Mutations in a nanobody directed at thioredoxin

The target was thioredoxin: MSTITVTDDSFADDVLKSSKPVLVDFWATWCGPCRMVAPVLEEIAAEKPEQLTIAKLDIDANQAVARDFQILSIPTMILFKDGKPVTTIVGAKSKAALLKEIENHL

The starting nanobody, numbered sequentially along its chain, was: EVQLLESGGGEVQPGGSLRLSCAASGFIFSKSPMSWYRQAPGKQREWVSTITDDGDTFYAESVKGRFTISRDNAKNTLYLQMSSLRAEDTAVYYCAKIYFQNDDSIYLKFSWGQGTLVTVKP

Predicted structure:
């Protein structure tokens, strides 16, 4: 329930300087698979509020961060820990698949 | 082999209207989502609107309520009806074919037309 919106301007403070791991979802409004994964991310956010922050970045409104991290397709989710990307998940996935990719890093 | 040709651009006064067209060939148009993008001088290309193959429409916040995207699958043509035009809408407008709306991801590299210039006088 506590996903946050991040922007080019807020990314450093909200993601790179975060004391918790941050899973950043790169998405766009017109992207069908992005909309399919959104409720799954909300479930994970609600279940793991102390271990993880889930952030959402709209790539149409925020092109600099998406370019910096070389986002080639959407949705793409990157887990950041201690200011560094530690894993990348491309495409909409089930909750179980997402958790398998990130739980080793929490 | 994908060919996209935009037309309908021109000069208009603020508050005016234009209708852009994009003639498409080289692919099955009716099964392809299509978008409009625009690029103002000195700026990066920005998303304007998308219409899916089944007709759902999406708009950038800056154009909602003023622009209408539509398609005519019988004519392989994409349209953008623009109204209440403002100086900030001045740009080259591009038709784009979206690739691979598969079950889990969309590739962000598209096929583009050559563009049509829209100029809204100050």
């Amino acid at each position: 329930m506590s996903t946050i919106t991040v922007t080019d301007d807020s990314f450093a403070d909200d993601v790179l300087k975060s004391s918790k791991p941050v899973l950043v979802d790169f998405w766009a409004t017109w992207c069908g698979p992005c909309r399919m994964v959104a409720p799954v991310l909300e479930e994970i956010a609600a279940e793991k509020p102390e271990q993880l922050t889930i952030a959402k970045l709209d790539i149409d409104a925020n092109q600099a961060v998406a370019r910096d991290f070389q986002i080639l397709s959407i949705p793409t989710m990157i887990l950041f820990k201690d200011g560094k990307p530690v894993t990348t998940i491309v495409g909409a996935k089930s909750k179980a698949a997402l958790l398998k990719e990130i739980e080793n890093h929490l | 082999e994908v060919q996209l040709l935009e037309s309908g651009g021109g000069e208009v006064q603020p508050g005016g209207s234009l209708r852009l067209s994009c003639a498409a060939s080289g692919f099955i148009f009716s099964k392809s989502p299509m978008s409009w993008y625009r690029q103002a001088p000195g700026k990066q290309r920005e998303w304007v609107s998308t219409i899916t193959d089944d007709g759902d429409t999406f708009y950038a916040e800056s154009v909602k309520g003023r622009f209408t995207i539509s398609r005519d699958n019988a004519k392989n043509t994409l349209y953008l009806q623009m109204s209440s035009l403002r100086a900030e809408d001045t740009a080259v407008y591009y038709c784009a074919k979206i690739y691979f709306q598969n079950d889990d991801s969309i590739y962000l590299k598209f096929s583009w037309g050559q563009g049509t210039l829209v100029t809204v006088k100050p």

All structures and changes in binding described here were predicted by computation, and none was observed in an experiment.

The first trial made F58L, S105R and Y107W in the starting nanobody, the initial template, and scored far below it. In CDR2, F58 had rested against target T29, W30 and R35, and the smaller leucine lost T29. In CDR3, R105 reached target S73 and V90, while W107 settled against S73. These added contacts evidently did not compensate, although no single mutation could be blamed.

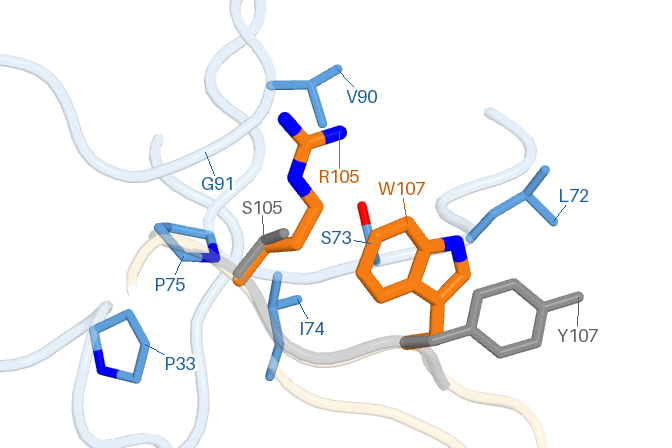
S105R and Y107W near target L72, S73, V90 and G91, with old side chains in gray, new ones in orange and target residues in blue. These views use one predicted model apiece and draw its polar contacts as dashes; a bond that most other predictions lack is treated as absent in the text.

Trial 2 combined I28T, F100Q and D104L, came out ahead in the prediction and became the template. Binder position 28 had no lasting contact before or after, and Q100 only grazed target P33. L104 kept the backbone hydrogen bond and packing with target A92, but gave up the aspartate's contact with G91 and its salt bridge to K93. The salt bridge thus appeared dispensable, but the contacts did not explain the gain.

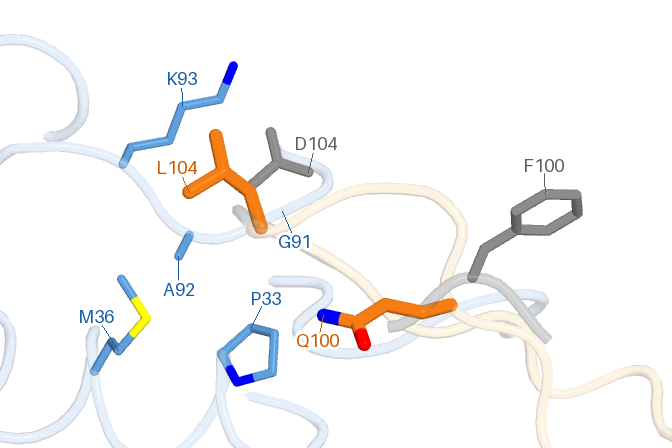
D104L and F100Q with target P33, M36, G91, A92 and K93.

With Q100Y, Q101L, L108Q and K109V, trial 3 fell far behind in the prediction and yielded no reliable structure of the complex. Of the residues replaced, only L108 had been closely engaged, lying against target I59 and the stretch from I71 to I74, with a backbone hydrogen bond to L72. A polar amide in this largely hydrophobic site was the likeliest cause, though it was not tested alone.

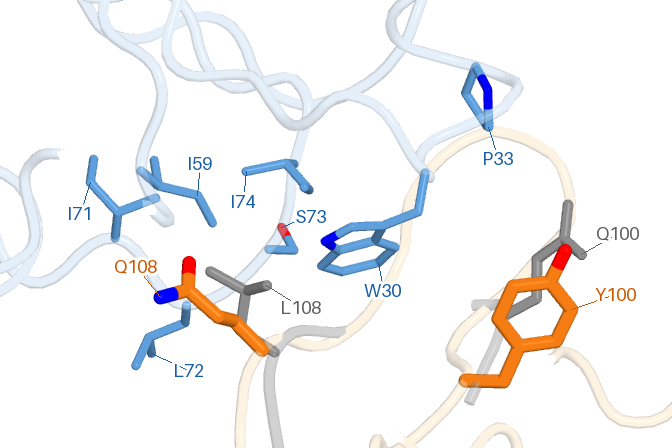
L108Q and Q100Y with target P33, I59 and I71 to I74.

Y107S, the sole mutation of trial 4, scored above the template and was carried forward. Serine, like tyrosine, merely brushed target L72 and S73, and the neighbouring binder residue I106 lost its contact with target C31. No new interaction accounted for the improvement. Possibly a bulky ring that contributed so little was awkward for the loop to accommodate.

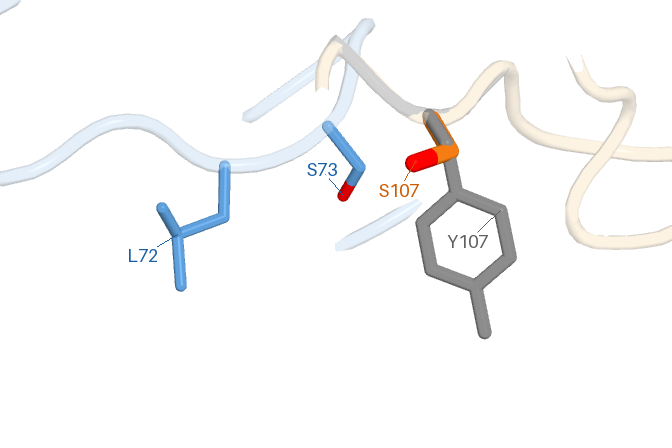
Y107S beside target L72 and S73.

Trial 5 introduced D103P, which scored about level with the template and was not kept. Both residues made only glancing contact with target P33, suggesting that this part of CDR3 could lose a charge and accept proline's restricted backbone with little consequence.

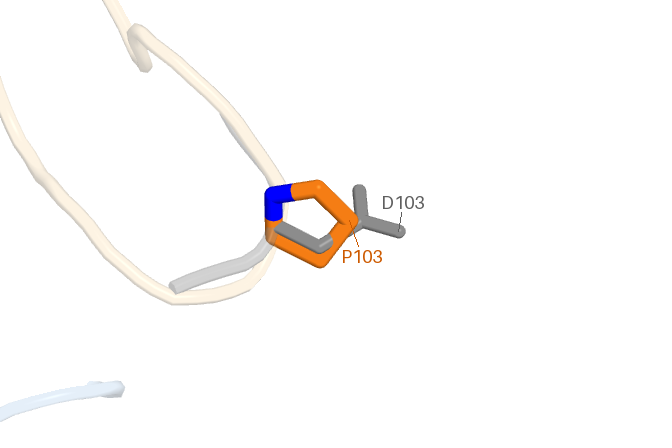
D103P, with no target residue near enough to be drawn.

In trial 6, T50A, L104G, S105R and L108K together scored far below the template, and the binder could not be placed with confidence. Alanine shortened a side chain that had touched target W30, glycine may have loosened the backbone bonded to target A92, and arginine added bulk and charge at a lightly engaged position. Lysine brought a charge where L108 had met target I59, I71 and L72, a plausible cost that could not be separated from the others.

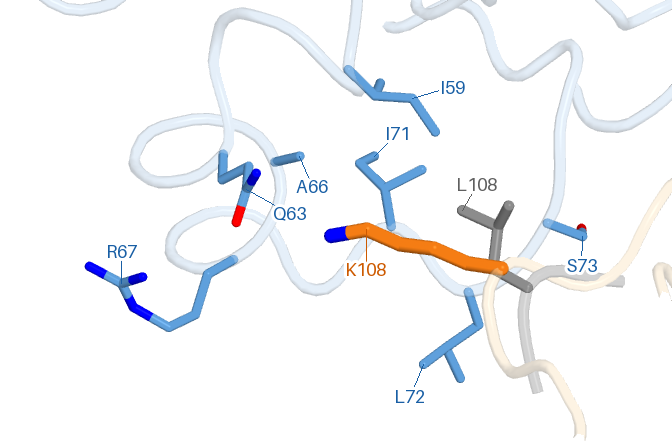
L108K among target I59, Q63, A66, R67 and I71 to S73.

The variant of trial 7, carrying T50M, F58L and I106Y, came out far behind in the prediction. M50 still touched target W30, and Y106 preserved the packing on W30 and P33 and the backbone bond to I74. L58 again lost target T29, although binder W47 picked it up. Binder Y37 gained a hydrogen bond to target D60, while binder Q44 lost its bond to target R67. These framework changes suggested a shift in how the nanobody sat, without revealing which mutation was responsible.

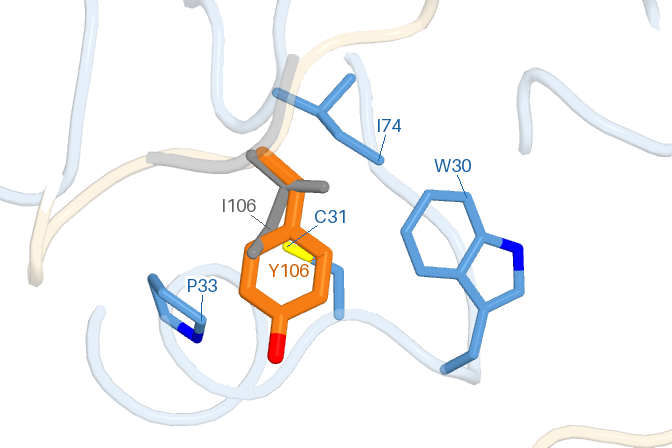
I106Y with target W30, C31, P33 and I74.

Trial 8 made F58Y, I98V, D103P and S105I and scored above the template, so all four mutations were carried forward. Y58 kept its ring against target T29 and W30 and added a hydrogen bond to R35. V98 still met target W30, and P103 remained peripheral. Where serine had only skimmed the surface, I105 packed against target V90 and G91, and binder I106 gained contact with target I74. The hydrogen bond and the extra nonpolar packing were both candidates for the gain, whereas D103P alone had done little.

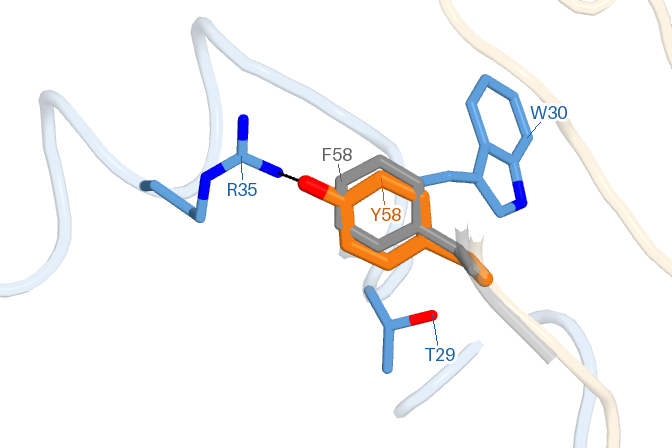
F58Y with target T29, W30 and R35.

Y58W, Q100R and Q101G left trial 9 behind the new template in the prediction. Tryptophan covered target T29, W30 and R35 but lacked the tyrosine's hydrogen bond. Binder positions 100 and 101 had little or no contact in either form. The cost might have come from the larger ring or from altered behaviour of the CDR3 loop, since glycine adds flexibility.

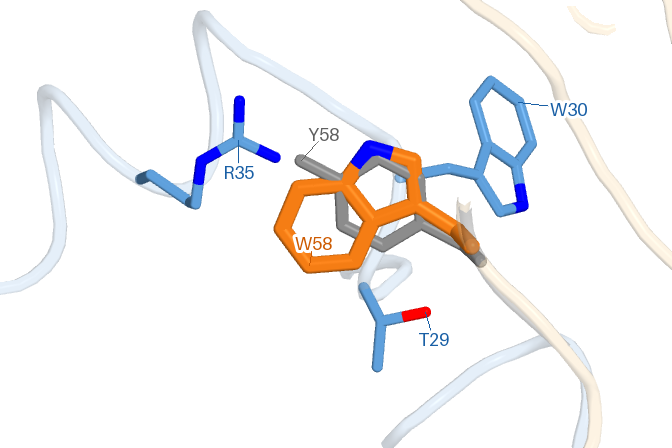
Y58W with target T29, W30 and R35.

Trial 10, with V98I, L104N and F110K, came out roughly even, and the template was retained. I98 touched target W30 as valine had, and N104 reproduced the leucine's packing and backbone bond with target A92. Lysine lost the contact that F110 had by then formed with target W30, and binder L108 also drew away from that tryptophan. In this combination, at least, some packing around W30 seemed expendable.

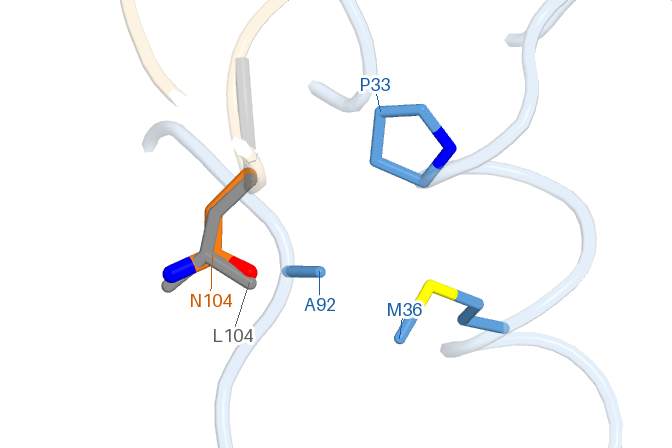
L104N near target P33, M36 and A92.

T50H alone, in trial 11, scored about the same as the template and was set aside. Histidine lay against target W30 just as threonine had, so the site appeared to have room for a larger polar side chain without rewarding it.

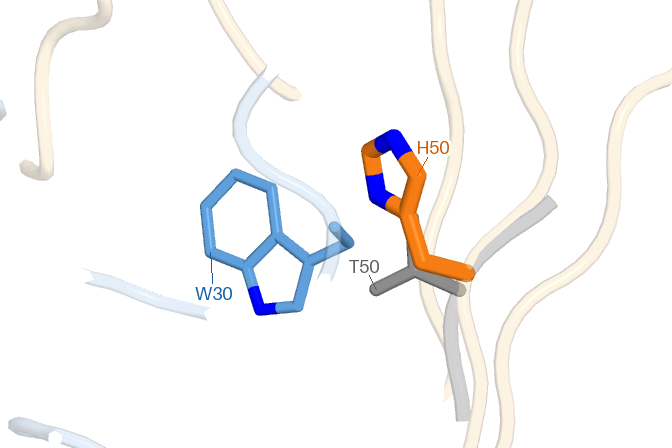
T50H beside target W30.

Trial 12 made the reversion Y58F and finished level in the prediction, leaving tyrosine in the template. Phenylalanine packed against target T29, W30 and R35 without the hydrogen bond to R35. The ring therefore seemed to matter more than its hydroxyl, which indirectly made S105I a likelier source of the gain in trial 8.

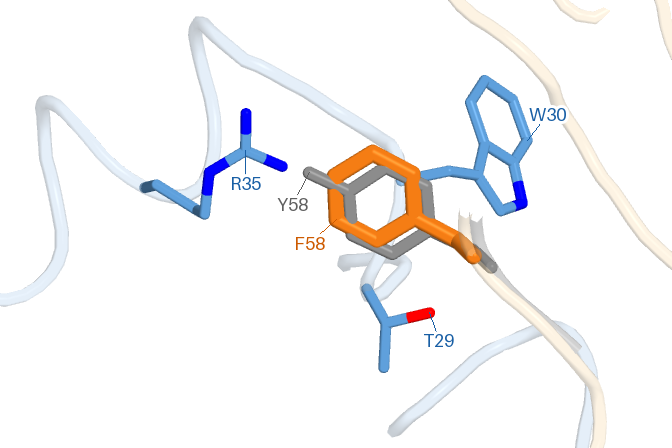
Y58F with target T29, W30 and R35.

In trial 13, L104I came out neither ahead nor behind and was not adopted. Isoleucine added contact with target G91 while holding the packing and hydrogen bond at A92. That bond joined main-chain atoms, which may explain why different side chains served equally well.

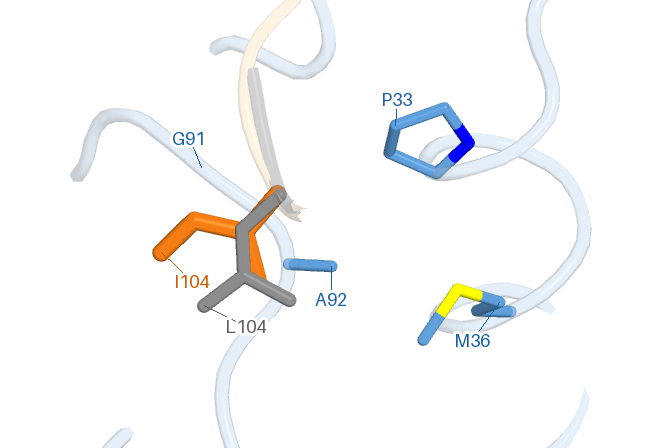
L104I near target P33, M36, G91 and A92.

When L104I was joined by S107G and F110E in trial 14, the design scored far below the template, with no dependable binding geometry. Since L104I alone had been harmless, suspicion fell on its partners. Glycine may have made the backbone too mobile between binder I106 and L108, both hydrogen-bonded to the target. Glutamate replaced a ring that touched target W30, but lysine had been tolerated there, so any penalty at 110 probably involved the negative charge more than the missing ring.

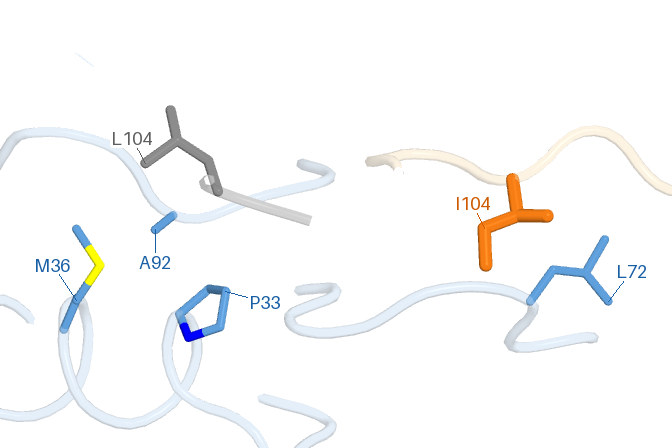
L104I, with the variant laid onto the earlier design's pose, and target P33, M36, L72 and A92.

Trial 15 brought together Y58N, P103T and S107D and ended far behind in the prediction. N58 touched and hydrogen-bonded to target T29 but no longer reached W30 or R35, and binder F110 also lost target W30. T103 and D107 kept the faint contacts of their predecessors. Loss of the aromatic ring was a reasonable explanation, in keeping with both trials containing F58L, though the new charge at 107 could have contributed.

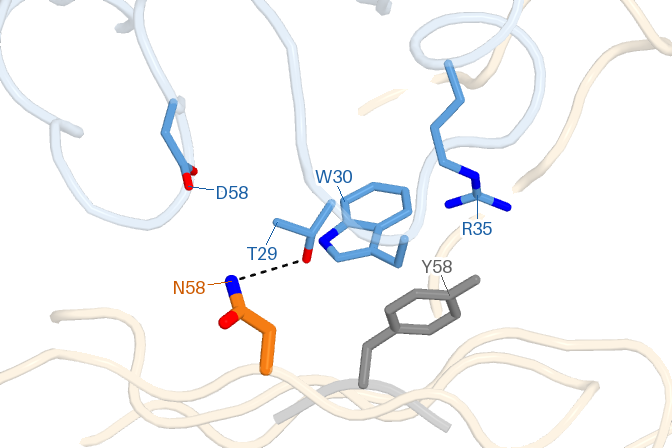
Binder mutation Y58N with the target's T29, W30, R35 and D58.

The single mutation T50D put trial 16 far below the template. Aspartate stayed against target W30 and even formed a hydrogen bond to it, but its carboxylate lay close to that of target D60. Binder Y37 and R45 gained hydrogen bonds to target D60 and Q63, respectively, and binder I106 traded packing on target I74 for C31. Repulsion between like charges probably outweighed the new bonds, a reading consistent with the tolerance for threonine and histidine.

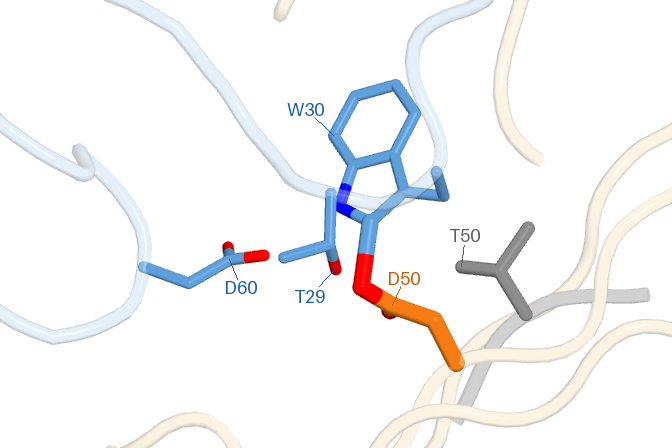
T50D with target T29, W30 and D60.

Y58F, L104V and L108W, the mutations of trial 17, came out far behind in the prediction and left the binder's placement uncertain. Y58F had been neutral alone, and position 104 had accepted similar side chains, which pointed to L108W. Tryptophan is hydrophobic, but it may have been too large for the space that leucine filled among target W30, I59 and I71 to I74.

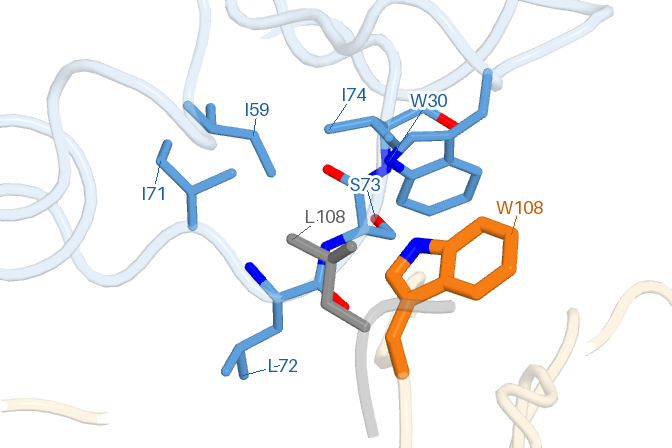
L108W, with the variant laid onto the earlier design's pose, among target W30, I59 and I71 to I74.

Trial 18 tested I105H, which scored below the template. Histidine kept contact with target V90 but exchanged G91 for S73. Packing also lapsed between binder V98 and target W30, binder L104 and target A92, and binder I106 and target I74, despite new contacts elsewhere with target C31 and Q63. The branched, nonpolar isoleucine apparently seated the loop better than a polar ring did.

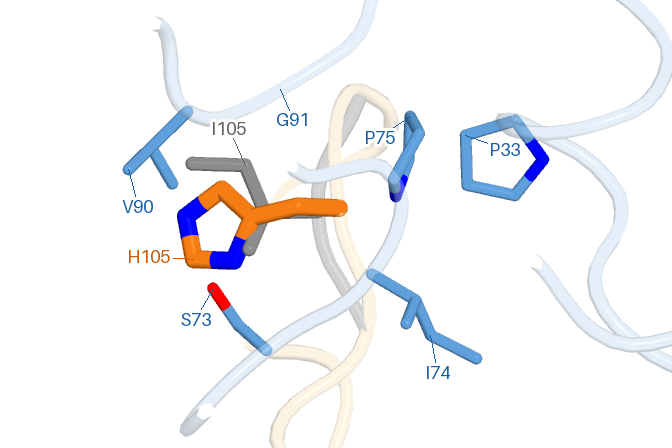
I105H with target P33, S73, I74, P75, V90 and G91.

With L104F, trial 19 scored on a par with the template, which stayed unchanged. The ring extended to target M36 while the packing and backbone bond at A92 persisted. As with isoleucine, additional side-chain contact here brought no predicted benefit.

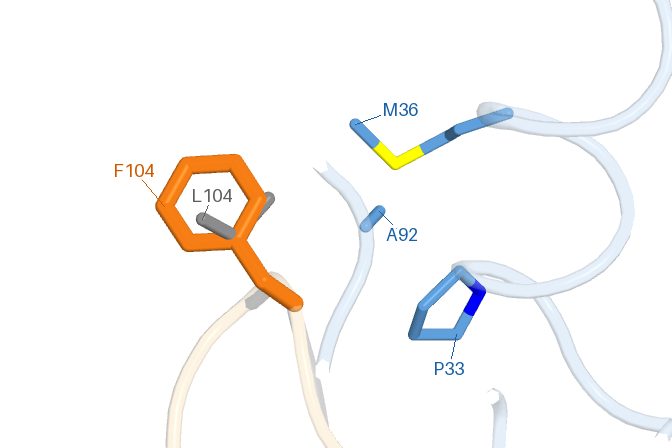
L104F near target P33, M36 and A92.

The best design overall was the template established in trial 8, carrying I28T, F58Y, I98V, F100Q, D103P, D104L, S105I and Y107S. It scored far above the starting nanobody, and its interface was predicted with confidence.

Its sequence was: EVQLLESGGGEVQPGGSLRLSCAASGFTFSKSPMSWYRQAPGKQREWVSTITDDGDTYYAESVKGRFTISRDNAKNTLYLQMSSLRAEDTAVYYCAKVYQQNPLIISLKFSWGQGTLVTVKP

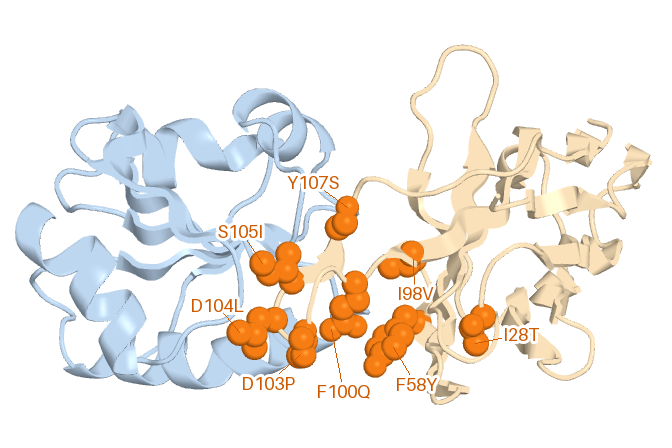
The whole final complex, with thioredoxin in pale blue, the nanobody in pale orange and the side chains that differ from the start as orange spheres.

Against thioredoxin, the predictions favored a CDR3 whose backbone paired with the target's, through hydrogen bonds from binder positions 104, 106 and 108 to target A92, I74 and L72, respectively. Along this stretch they favored medium-sized aliphatic side chains: isoleucine at 105 against target V90 and G91, isoleucine at 106 against W30, P33 and I74, and leucine at 108 in the hydrophobic site around I59 and I71. Serine was preferred to tyrosine at 107, while 104 accepted leucine, isoleucine, phenylalanine or asparagine. They also favored enclosing target W30 with binder W47, a tyrosine or phenylalanine at 58, threonine or histidine at 50, and valine or isoleucine at 98. In the framework, binder Q44 supplied a hydrogen bond to target R67.

The clearest things to avoid, each isolated by a single mutation, were aspartate at binder position 50, close to target D60, and histidine at 105. On the weaker evidence of combined mutations, the predictions also disfavored polar, charged or oversized residues at 108, non-aromatic residues at 58, and glycine within the paired stretch of CDR3. An added hydrogen bond or contact was not in itself a sign of stronger predicted binding.